Side-chain swaps in an antibody Fv against a GYD domain protein

The target was a GYD domain-containing protein from Chloroflexota.

Target sequence: MTTYISFLSFTEQGIKTIKDLPARIAAGRQAFEGNGGKLLNYHLTLGSQDAVVVYEFPDDETAARMALAQAGIGNLRATAMRAFTEAEIPGILNGMP

Starting Fv, with heavy (HC) and light (LC) chains each numbered sequentially: VH: DVQLQESGPSLVKPSQTLSLTCSVTGDSVTSRQWSWIRKFPGNRLEYMGFVDQSGYTGYNPSLKSRISITRDTSKNQYYLDLNSVTTEDTATYYCANDANGYWGQGTLVTVSA VL: DIVLTQSPATLSVTPGNSVSLSCRASQSILFFLHWYQQKSHESPRLLIKYASQSVSGIPSRFSGSGSGTDFTLSINSVETEDFGMYFCQQSVDALPTFGGGTKLEIK

A model of the two together, with the target as the first chain:
């Protein structure tokens, strides 16, 4: 399983219907679970981003497809980052000179 | 493996509250979204509502304030309460995690005097 | 909200032949469309998820296609165990909705 972090920005459509946000999170969690992934954390944020989400999928193609599907609904835009858990850091460093 | 089983009365009188229990085994009631779905005579399916991992509930607008879905983590169960029933509420009631294809066997509830 | 219209309402077929069942959405649901089979006295059985994804334990004669508003469930070489009701379901909204169903019956 590969971990991802996305910064979310709500579109105009998403903001106008923001009271639906808990329902959207529920639907998104179900969609991730149904495609082999898992929504690990959701945080509504103050400042330059509207939310931050941590999630996992078995591979980048699945993560990309699901991110595009969520954006295609029209309520948010996302900037996704592939992330490494704290437990994975030693393995990355093991290859260093 | 996840298994769901509905329990409760098979006959309810009009104006009373229909109360059903879903027992979940093979998973925690707090680890997934769980729903109630009913099938009317004539094969029409209706999604009634759900409770998600955080305890948020979403209800079908046609059921308005008549419906309540709650859960008990210590018993690993979740519940349906449907208030002020009429004969139009006669249906087979299913508990489900439909996104993963987990369904109980269903329980027929008849509303009649 | 989102209405799913299934056609035909009834489909008669001789075992061994292939059939296609239609589900049409009132607005785009991308690929958030699922297919269920339900036989008399049984729970719904998930056949296809997300328009075209296979489900573990489901025979390969079942396949799904489509996106947006028009979706098809195909059953290649129908077997006698396949007769029953078929429902489509959308999950774009937090409260999914179902189509009215197609009855598959022996000709």
């Amino acid at each position: 399983m590969t971990t991802y972090i996305s910064f979310l920005s709500f579109t105009e459509q998403g903001i106008k219907t923001i009271k639906d946000l808990p329902a959207r999170i529920a639907a998104g969690r179900q969609a991730f679970e149904g495609n082999g992934g898992k929504l690990l954390n959701y945080h509504l944020t103050l400042g330059s981003q509207d939310a931050v989400v941590v999630y996992e999928f078995p591979d980048d193609e699945t993560a990309a497809r699901m991110a595009l599907a969520q954006a295609g609904i029209g309520n948010l835009r996302a900037t996704a980052m592939r992330a490494f858990t704290e437990a994975e850091i030693p393995g990355i460093l093991n290859g260093m000179p | 493996d996840v298994q769901l089983q509905e329990s409760g009365p098979s006959l309810v009188k009009p104006s009373q509250t229909l109360s059903l229990t879903c027992s979940v085994t093979g998973d925690s009631v707090t680890s997934r979204q769980w729903s109630w779905i009913r099938k009317f005579p004539g094969n029409r399916l209706e999604y009634m509502g759900f409770v998600d991992q955080s305890g948020y509930t979403g209800y079908n607008p046609s059921l308005k304030s008549r419906i309540s879905i709650t859960r008990d983590t210590s018993k690993n169960q979740y519940y349906l309460d449907l208030n002020s029933v009429t004969t139009e509420d006669t249906a087979t009631y299913y508990c489900a995690n439909d996104a993963n294809g987990y369904w109980g066997q269903g329980t027929l509830v008849t509303v009649s005097a | 909200d989102i209405v799913l219209t299934q056609s035909p309402a009834t489909l008669s077929v001789t075992p061994g032949n292939s059939v296609s069942l239609s589900c049409r959405a009132s607005q785009s649901i991308l690929f958030f469309l699922h297919w269920y089979q339900q036989k008399s006295h049984e729970s719904p059985r998930l056949l296809i998820k997300y328009a075209s994804q296979s489900v573990s334990g489901i025979p390969s004669r079942f396949s799904g296609s489509g996106s947006g508003t028009d979706f098809t469930l195909s059953i290649n070489s129908v077997e006698t165990e396949d007769f029953g009701m078929y429902f489509c379901q959308q999950s774009v909204d937090a409260l999914p909705t179902f189509g009215g169903g197609t009855k598959l019956e022996i000709k």

All structures and effects on binding described here were computed, not measured.

The first trial, LC Tyr50Arg, was strongly disfavored by the calculation. The tyrosine had rested against target Gly34 and Asn35, whereas the arginine variant gave no reliable model of the complex. A flat ring probably covers the backbone exposed at a glycine better than a flexible, charged chain can.

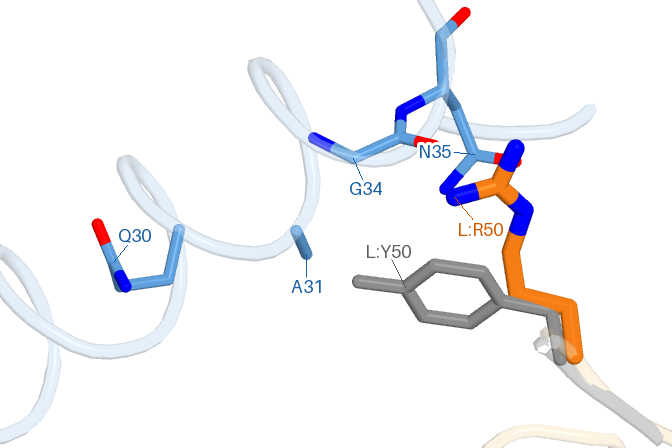
LC Tyr50Arg laid onto the earlier pose near target Gln30, Ala31, Gly34 and Asn35, with the old side chain gray, the new one orange and the target blue. Each close-up shows one of several predicted models, with close polar atoms joined by dashes; the text counts only contacts that most of the models share.

HC Gln33Asn was expected to reduce affinity. The shorter amide still touched target Gln30 and added a hydrogen bond to the backbone of target Ala26. Elsewhere, however, LC Tyr50 left target Gly34 and replaced LC Gln53 as the hydrogen-bond partner of target Asn35. This rearrangement may have cost more than the new bond supplied.

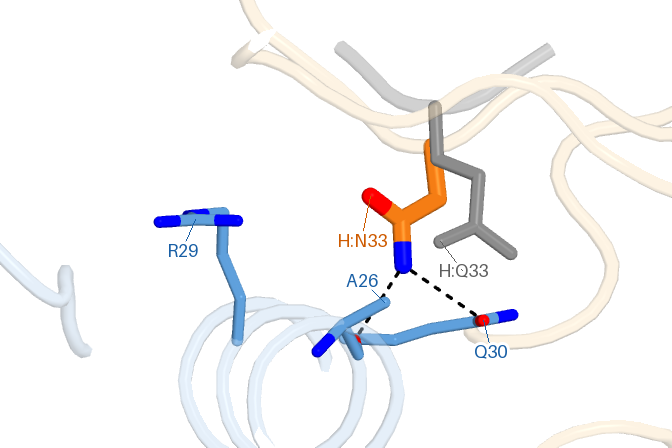
HC Gln33Asn with target Ala26, Arg29 and Gln30.

The calculation favored LC Leu30Ile, which became the current lead. Leucine in this first LC loop had contacted target Gly72 and Ile73. Isoleucine kept both and reached Ala69, while neighboring LC Phe31 gained target Arg65. Branching closer to the backbone apparently suited this patch of small and nonpolar residues.

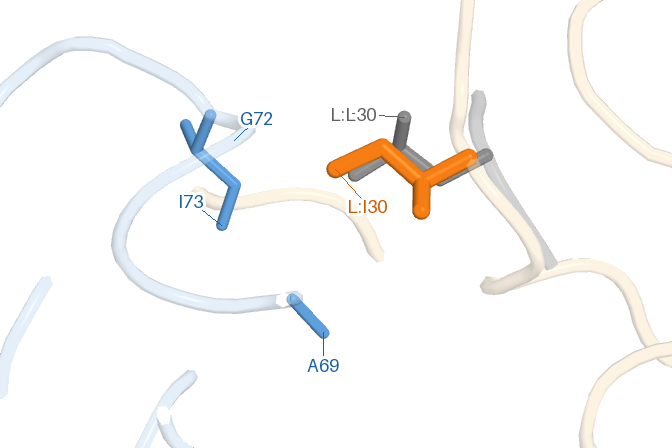
LC Leu30Ile with target Ala69, Gly72 and Ile73.

LC Phe32Asn was expected to reduce affinity sharply. The phenylalanine had lain against target Ala69, and with a small polar amide in its place the complex could not be modelled with confidence. Loss of nonpolar surface was a plausible cause.

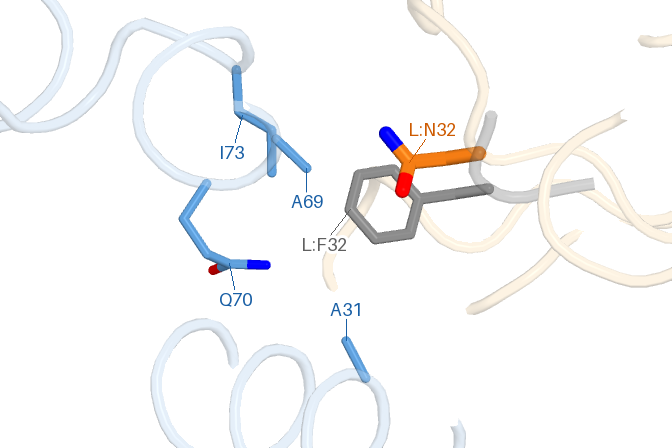
LC Phe32Asn with target Ala31, Ala69, Gln70 and Ile73.

LC Phe32Val was also heavily disfavored, again leaving no dependable pose. Since valine is nonpolar, hydrophobicity alone was evidently insufficient. The position seemed to need the reach and breadth of a ring.

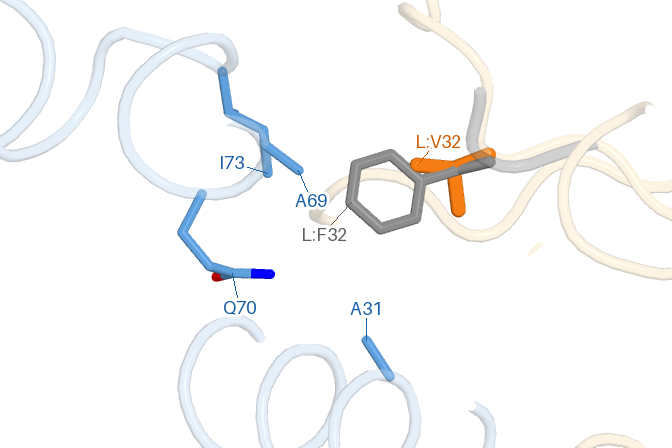
LC Phe32Val with target Ala31, Ala69, Gln70 and Ile73.

With HC Arg32Tyr, predicted affinity fell. Arginine in the first HC loop had formed a salt bridge with target Glu33, which tyrosine only grazed. The carboxylate thus lost a charged partner without gaining a substitute.

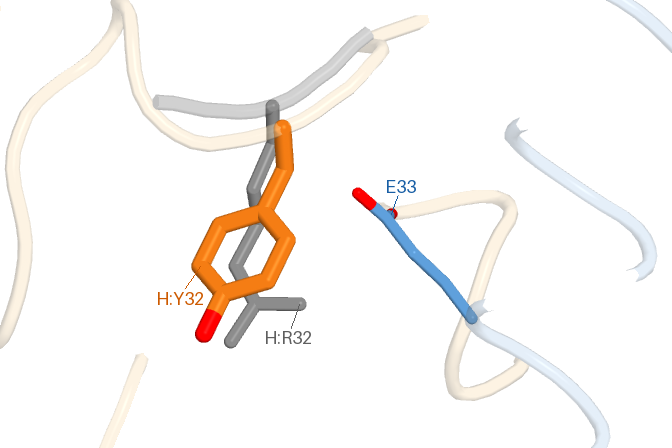
HC Arg32Tyr with target Glu33.

LC Phe32Tyr + LC Pro96Leu was expected to enhance affinity, and both swaps entered the current lead. Tyrosine preserved the ring contact with target Ala69, added Ala31 and formed a hydrogen bond to Gln70, while HC Ala99 gained contact with target Glu33. Neither residue at LC 96 touched the target consistently. The new hydroxyl offered the more direct explanation, but the two swaps were not tested separately.

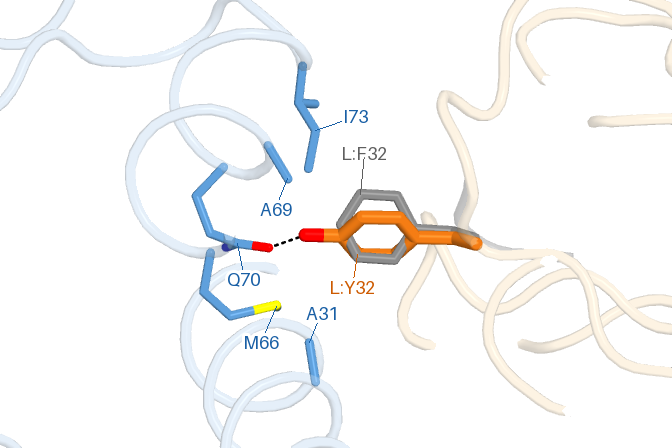
LC Phe32Tyr with target Ala31, Met66, Ala69, Gln70 and Ile73.

The combination HC Ala99Gly + LC Ile30Val + LC Asp93Thr was disfavored. Valine retained all of isoleucine's partners, and threonine reached target Ala23. Glycine, however, gave up alanine's packing against target Gln30 and Glu33, and the salt bridge from HC Arg32 disappeared. Poorer coverage of those two target residues may have outweighed the LC gains, although no single swap could be blamed.

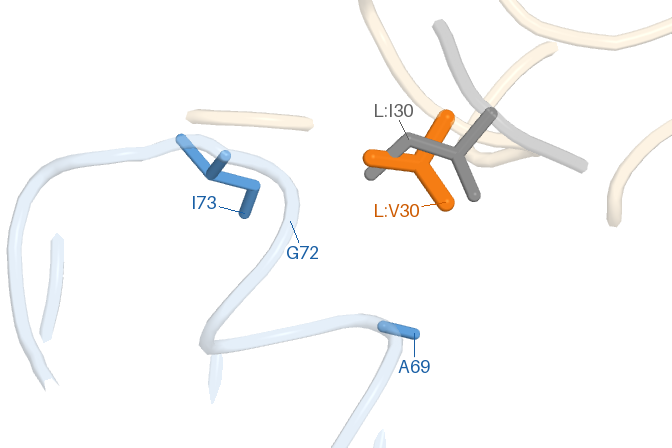
LC Ile30Val with target Ala69, Gly72 and Ile73.

A large drop in affinity was predicted for LC Ala94Pro. Proline kept alanine's contact with target Ala23 and added Ala27, so the contacts did not explain the result. Proline restricts the backbone and lacks an amide hydrogen, either of which might have strained the third LC loop.

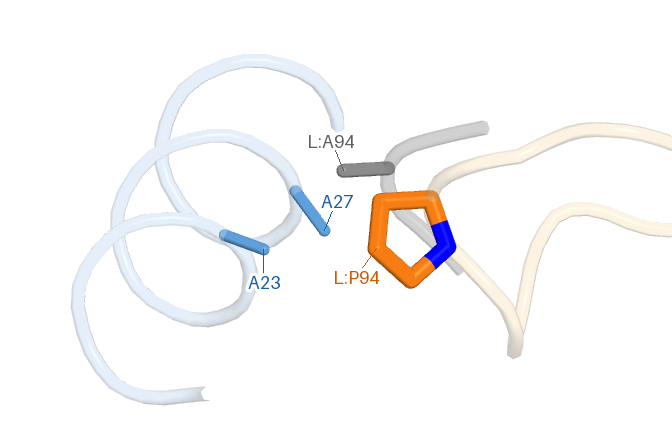
LC Ala94Pro with target Ala23 and Ala27.

LC Ile30Leu, which restored the original residue, was expected to reduce affinity. Leucine no longer reached target Ala69, LC Phe31 lost target Arg65 and Met66, and LC Tyr32 lost target Ala31, despite gaining a hydrogen bond to the Ala69 backbone. This supported the idea that residue 30 helps to seat the whole loop.

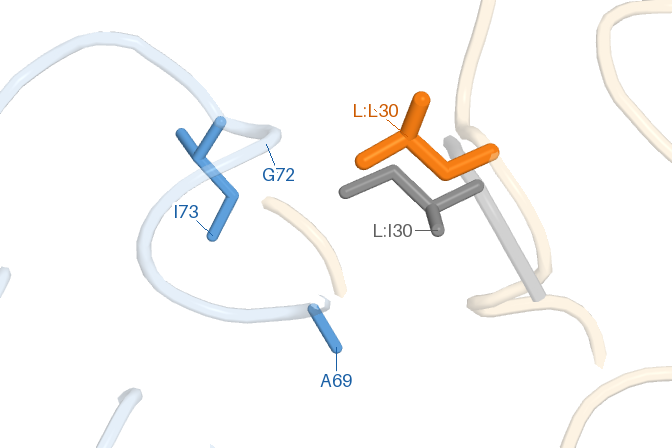
LC Ile30Leu with target Ala69, Gly72 and Ile73.

HC Ala99Leu + LC Ile30Met left predicted affinity essentially unchanged and was not adopted. Leucine kept target Gln30 but lost Glu33, and methionine kept target Ala69 and Gly72 but lost Ile73. The HC Arg32 salt bridge vanished, while hydrogen bonds formed from HC Gln53 to target Glu33 and from HC Gln33 to target Gln30. Gains and losses appeared to cancel.

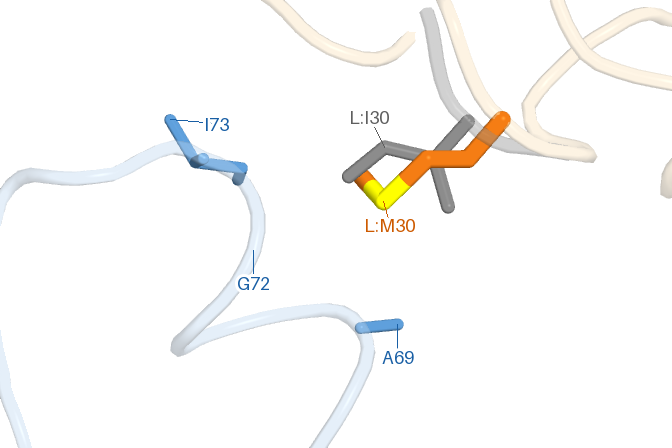
LC Ile30Met with target Ala69, Gly72 and Ile73.

The calculation disfavored HC Asp98Ile. Isoleucine in the third HC loop packed against target Gln30, which aspartate had scarcely reached, and new hydrogen bonds appeared nearby. Yet LC Ile30, Phe31 and Tyr32 lost target Ala69, Met66 and Ala31, respectively. A better local fit seemed to have come at the expense of the first LC loop.

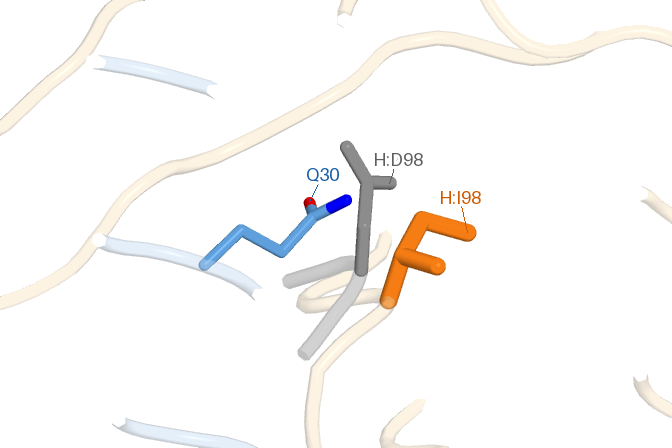
HC Asp98Ile with target Gln30.

HC Asp98Asn + LC Ala94Pro was expected to reduce affinity greatly. Asparagine, like aspartate, only brushed target Gln30, and proline again touched target Ala23 and Ala27. LC Ile30 lost target Ala69, and LC Phe31 lost target Arg65 and Met66. Because proline alone had carried a large penalty, it was the likelier cause.

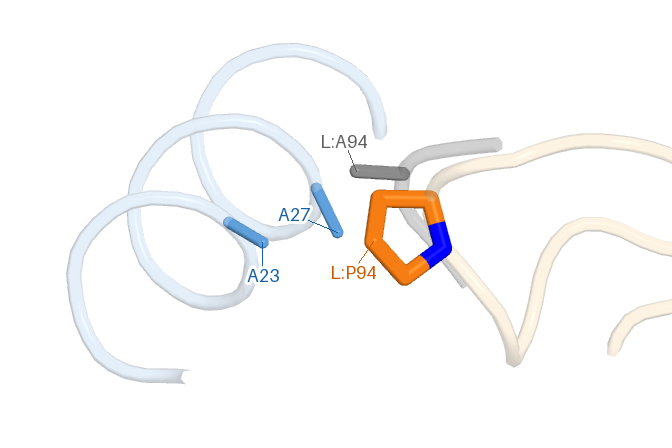
LC Ala94Pro with target Ala23 and Ala27.

HC Gln33Arg + HC Ala99Thr + LC Gln53His was strongly disfavored. Arginine and threonine each added a hydrogen bond to target Gln30, but target Glu33 lost both its packing against HC 99 and its salt bridge. Histidine also failed to keep glutamine's hydrogen bond to target Asn35. Extra bonds to one residue apparently did not compensate, though the individual effects were unresolved.

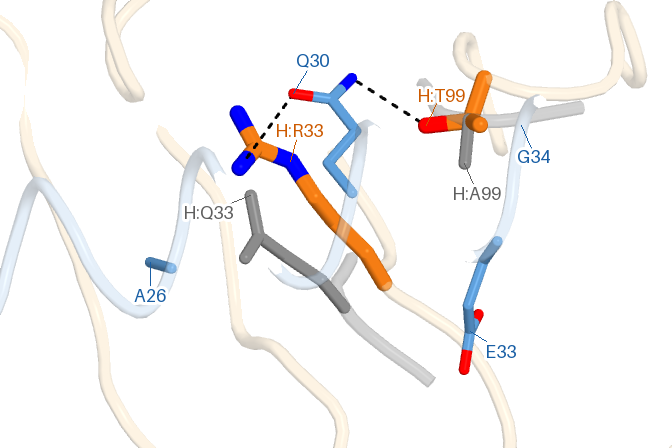
HC Ala99Thr and HC Gln33Arg with target Ala26, Gln30, Glu33 and Gly34.

HC Ser54Thr + HC Gly58Tyr + HC Asn97Tyr was expected to enhance affinity, and all three swaps joined the current lead. Positions 54 and 58 had made no stable contact; now threonine grazed target Arg29 and Tyr58 packed against target Ala23. Tyr97 formed a hydrogen bond to target Glu33, which asparagine had hardly touched. HC Gln53 moved from target Arg29 to bond with Glu33 as well, and the HC Arg32 salt bridge was lost. Neutral donors could apparently replace that charge pair, although the credit belonged to the set as a whole.

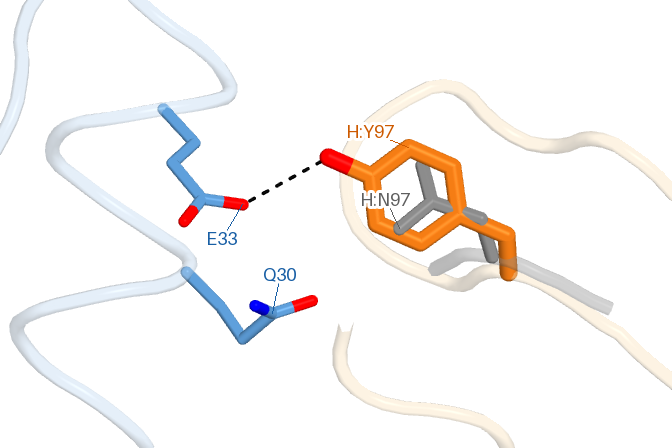
HC Asn97Tyr with target Gln30 and Glu33.

For HC Ala99His + LC Val92Phe + LC Ala94Ile, the calculation indicated a severe loss of affinity. HC Ala99 had fitted against target Gln30 and Glu33, LC Val92 against target Ile73, and LC Ala94 against target Ala23. With all three enlarged, no credible pose emerged. Crowding was a reasonable inference, but it could not be assigned to one position.

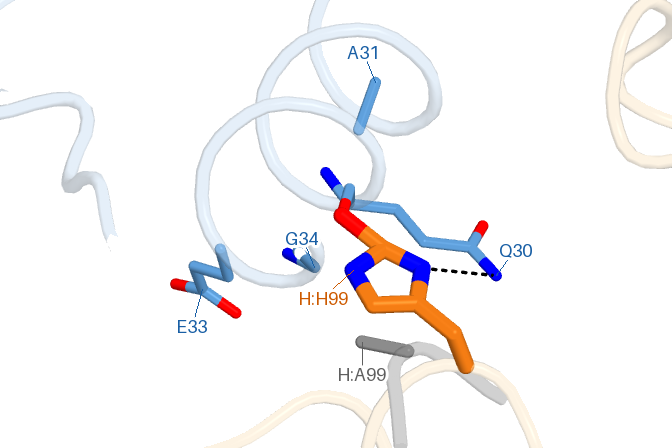
HC Ala99His with target Gln30, Ala31, Glu33 and Gly34.

The best design overall carried HC Ser54Thr + HC Gly58Tyr + HC Asn97Tyr and LC Leu30Ile + LC Phe32Tyr + LC Pro96Leu. Its interface was modelled with confidence, and it was strongly favored over the starting Fv.

Final sequence: VH: DVQLQESGPSLVKPSQTLSLTCSVTGDSVTSRQWSWIRKFPGNRLEYMGFVDQTGYTYYNPSLKSRISITRDTSKNQYYLDLNSVTTEDTATYYCAYDANGYWGQGTLVTVSA VL: DIVLTQSPATLSVTPGNSVSLSCRASQSIIFYLHWYQQKSHESPRLLIKYASQSVSGIPSRFSGSGSGTDFTLSINSVETEDFGMYFCQQSVDALLTFGGGTKLEIK

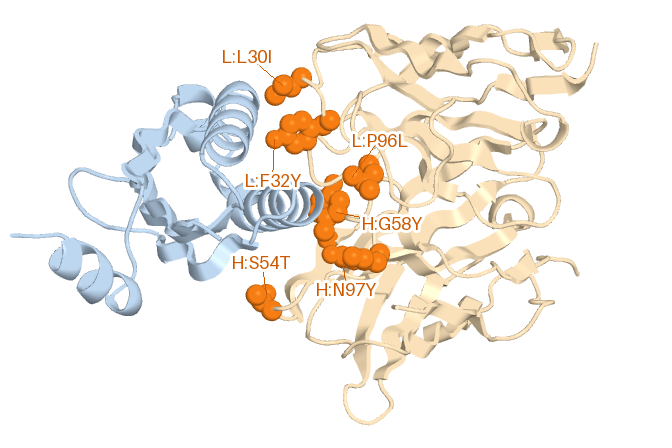
The whole final complex, with the target pale blue, the Fv pale orange and side chains that differ from the start as orange spheres.

The predictions favored a binder that covered the small residues of the target's helices with rings and compact nonpolar groups. Against the target stretch from Arg65 to Ile73, they favored isoleucine at LC 30 and an aromatic at LC 32, with LC Phe31 and Val92 packing alongside. In the best design, tyrosine at LC 32 also bonded to target Gln70. Target Gly34 and Asn35 were served by the ring of LC Tyr50 and hydrogen bonds from LC Lys49 and Gln53, while HC Phe50, Tyr56 and Tyr58 covered target Pro22, Ala23 and Ala26.

Among the polar sites, target Arg29 paired with HC Asp52, and target Gln30 lay against HC Gln33 and Ala99. Target Glu33 appeared to need either a positive charge or hydrogen-bond donors such as HC Gln53 and Tyr97. The calculation disfavored small side chains at LC 32, arginine at LC 50, proline at LC 94, asparagine at HC 33, isoleucine at HC 98 and simultaneous enlargement of HC 99, LC 92 and LC 94. New contacts were generally not favored when they came with a loosening of the first LC loop or the loss of bonds to target Asn35 or Glu33 without adequate replacement.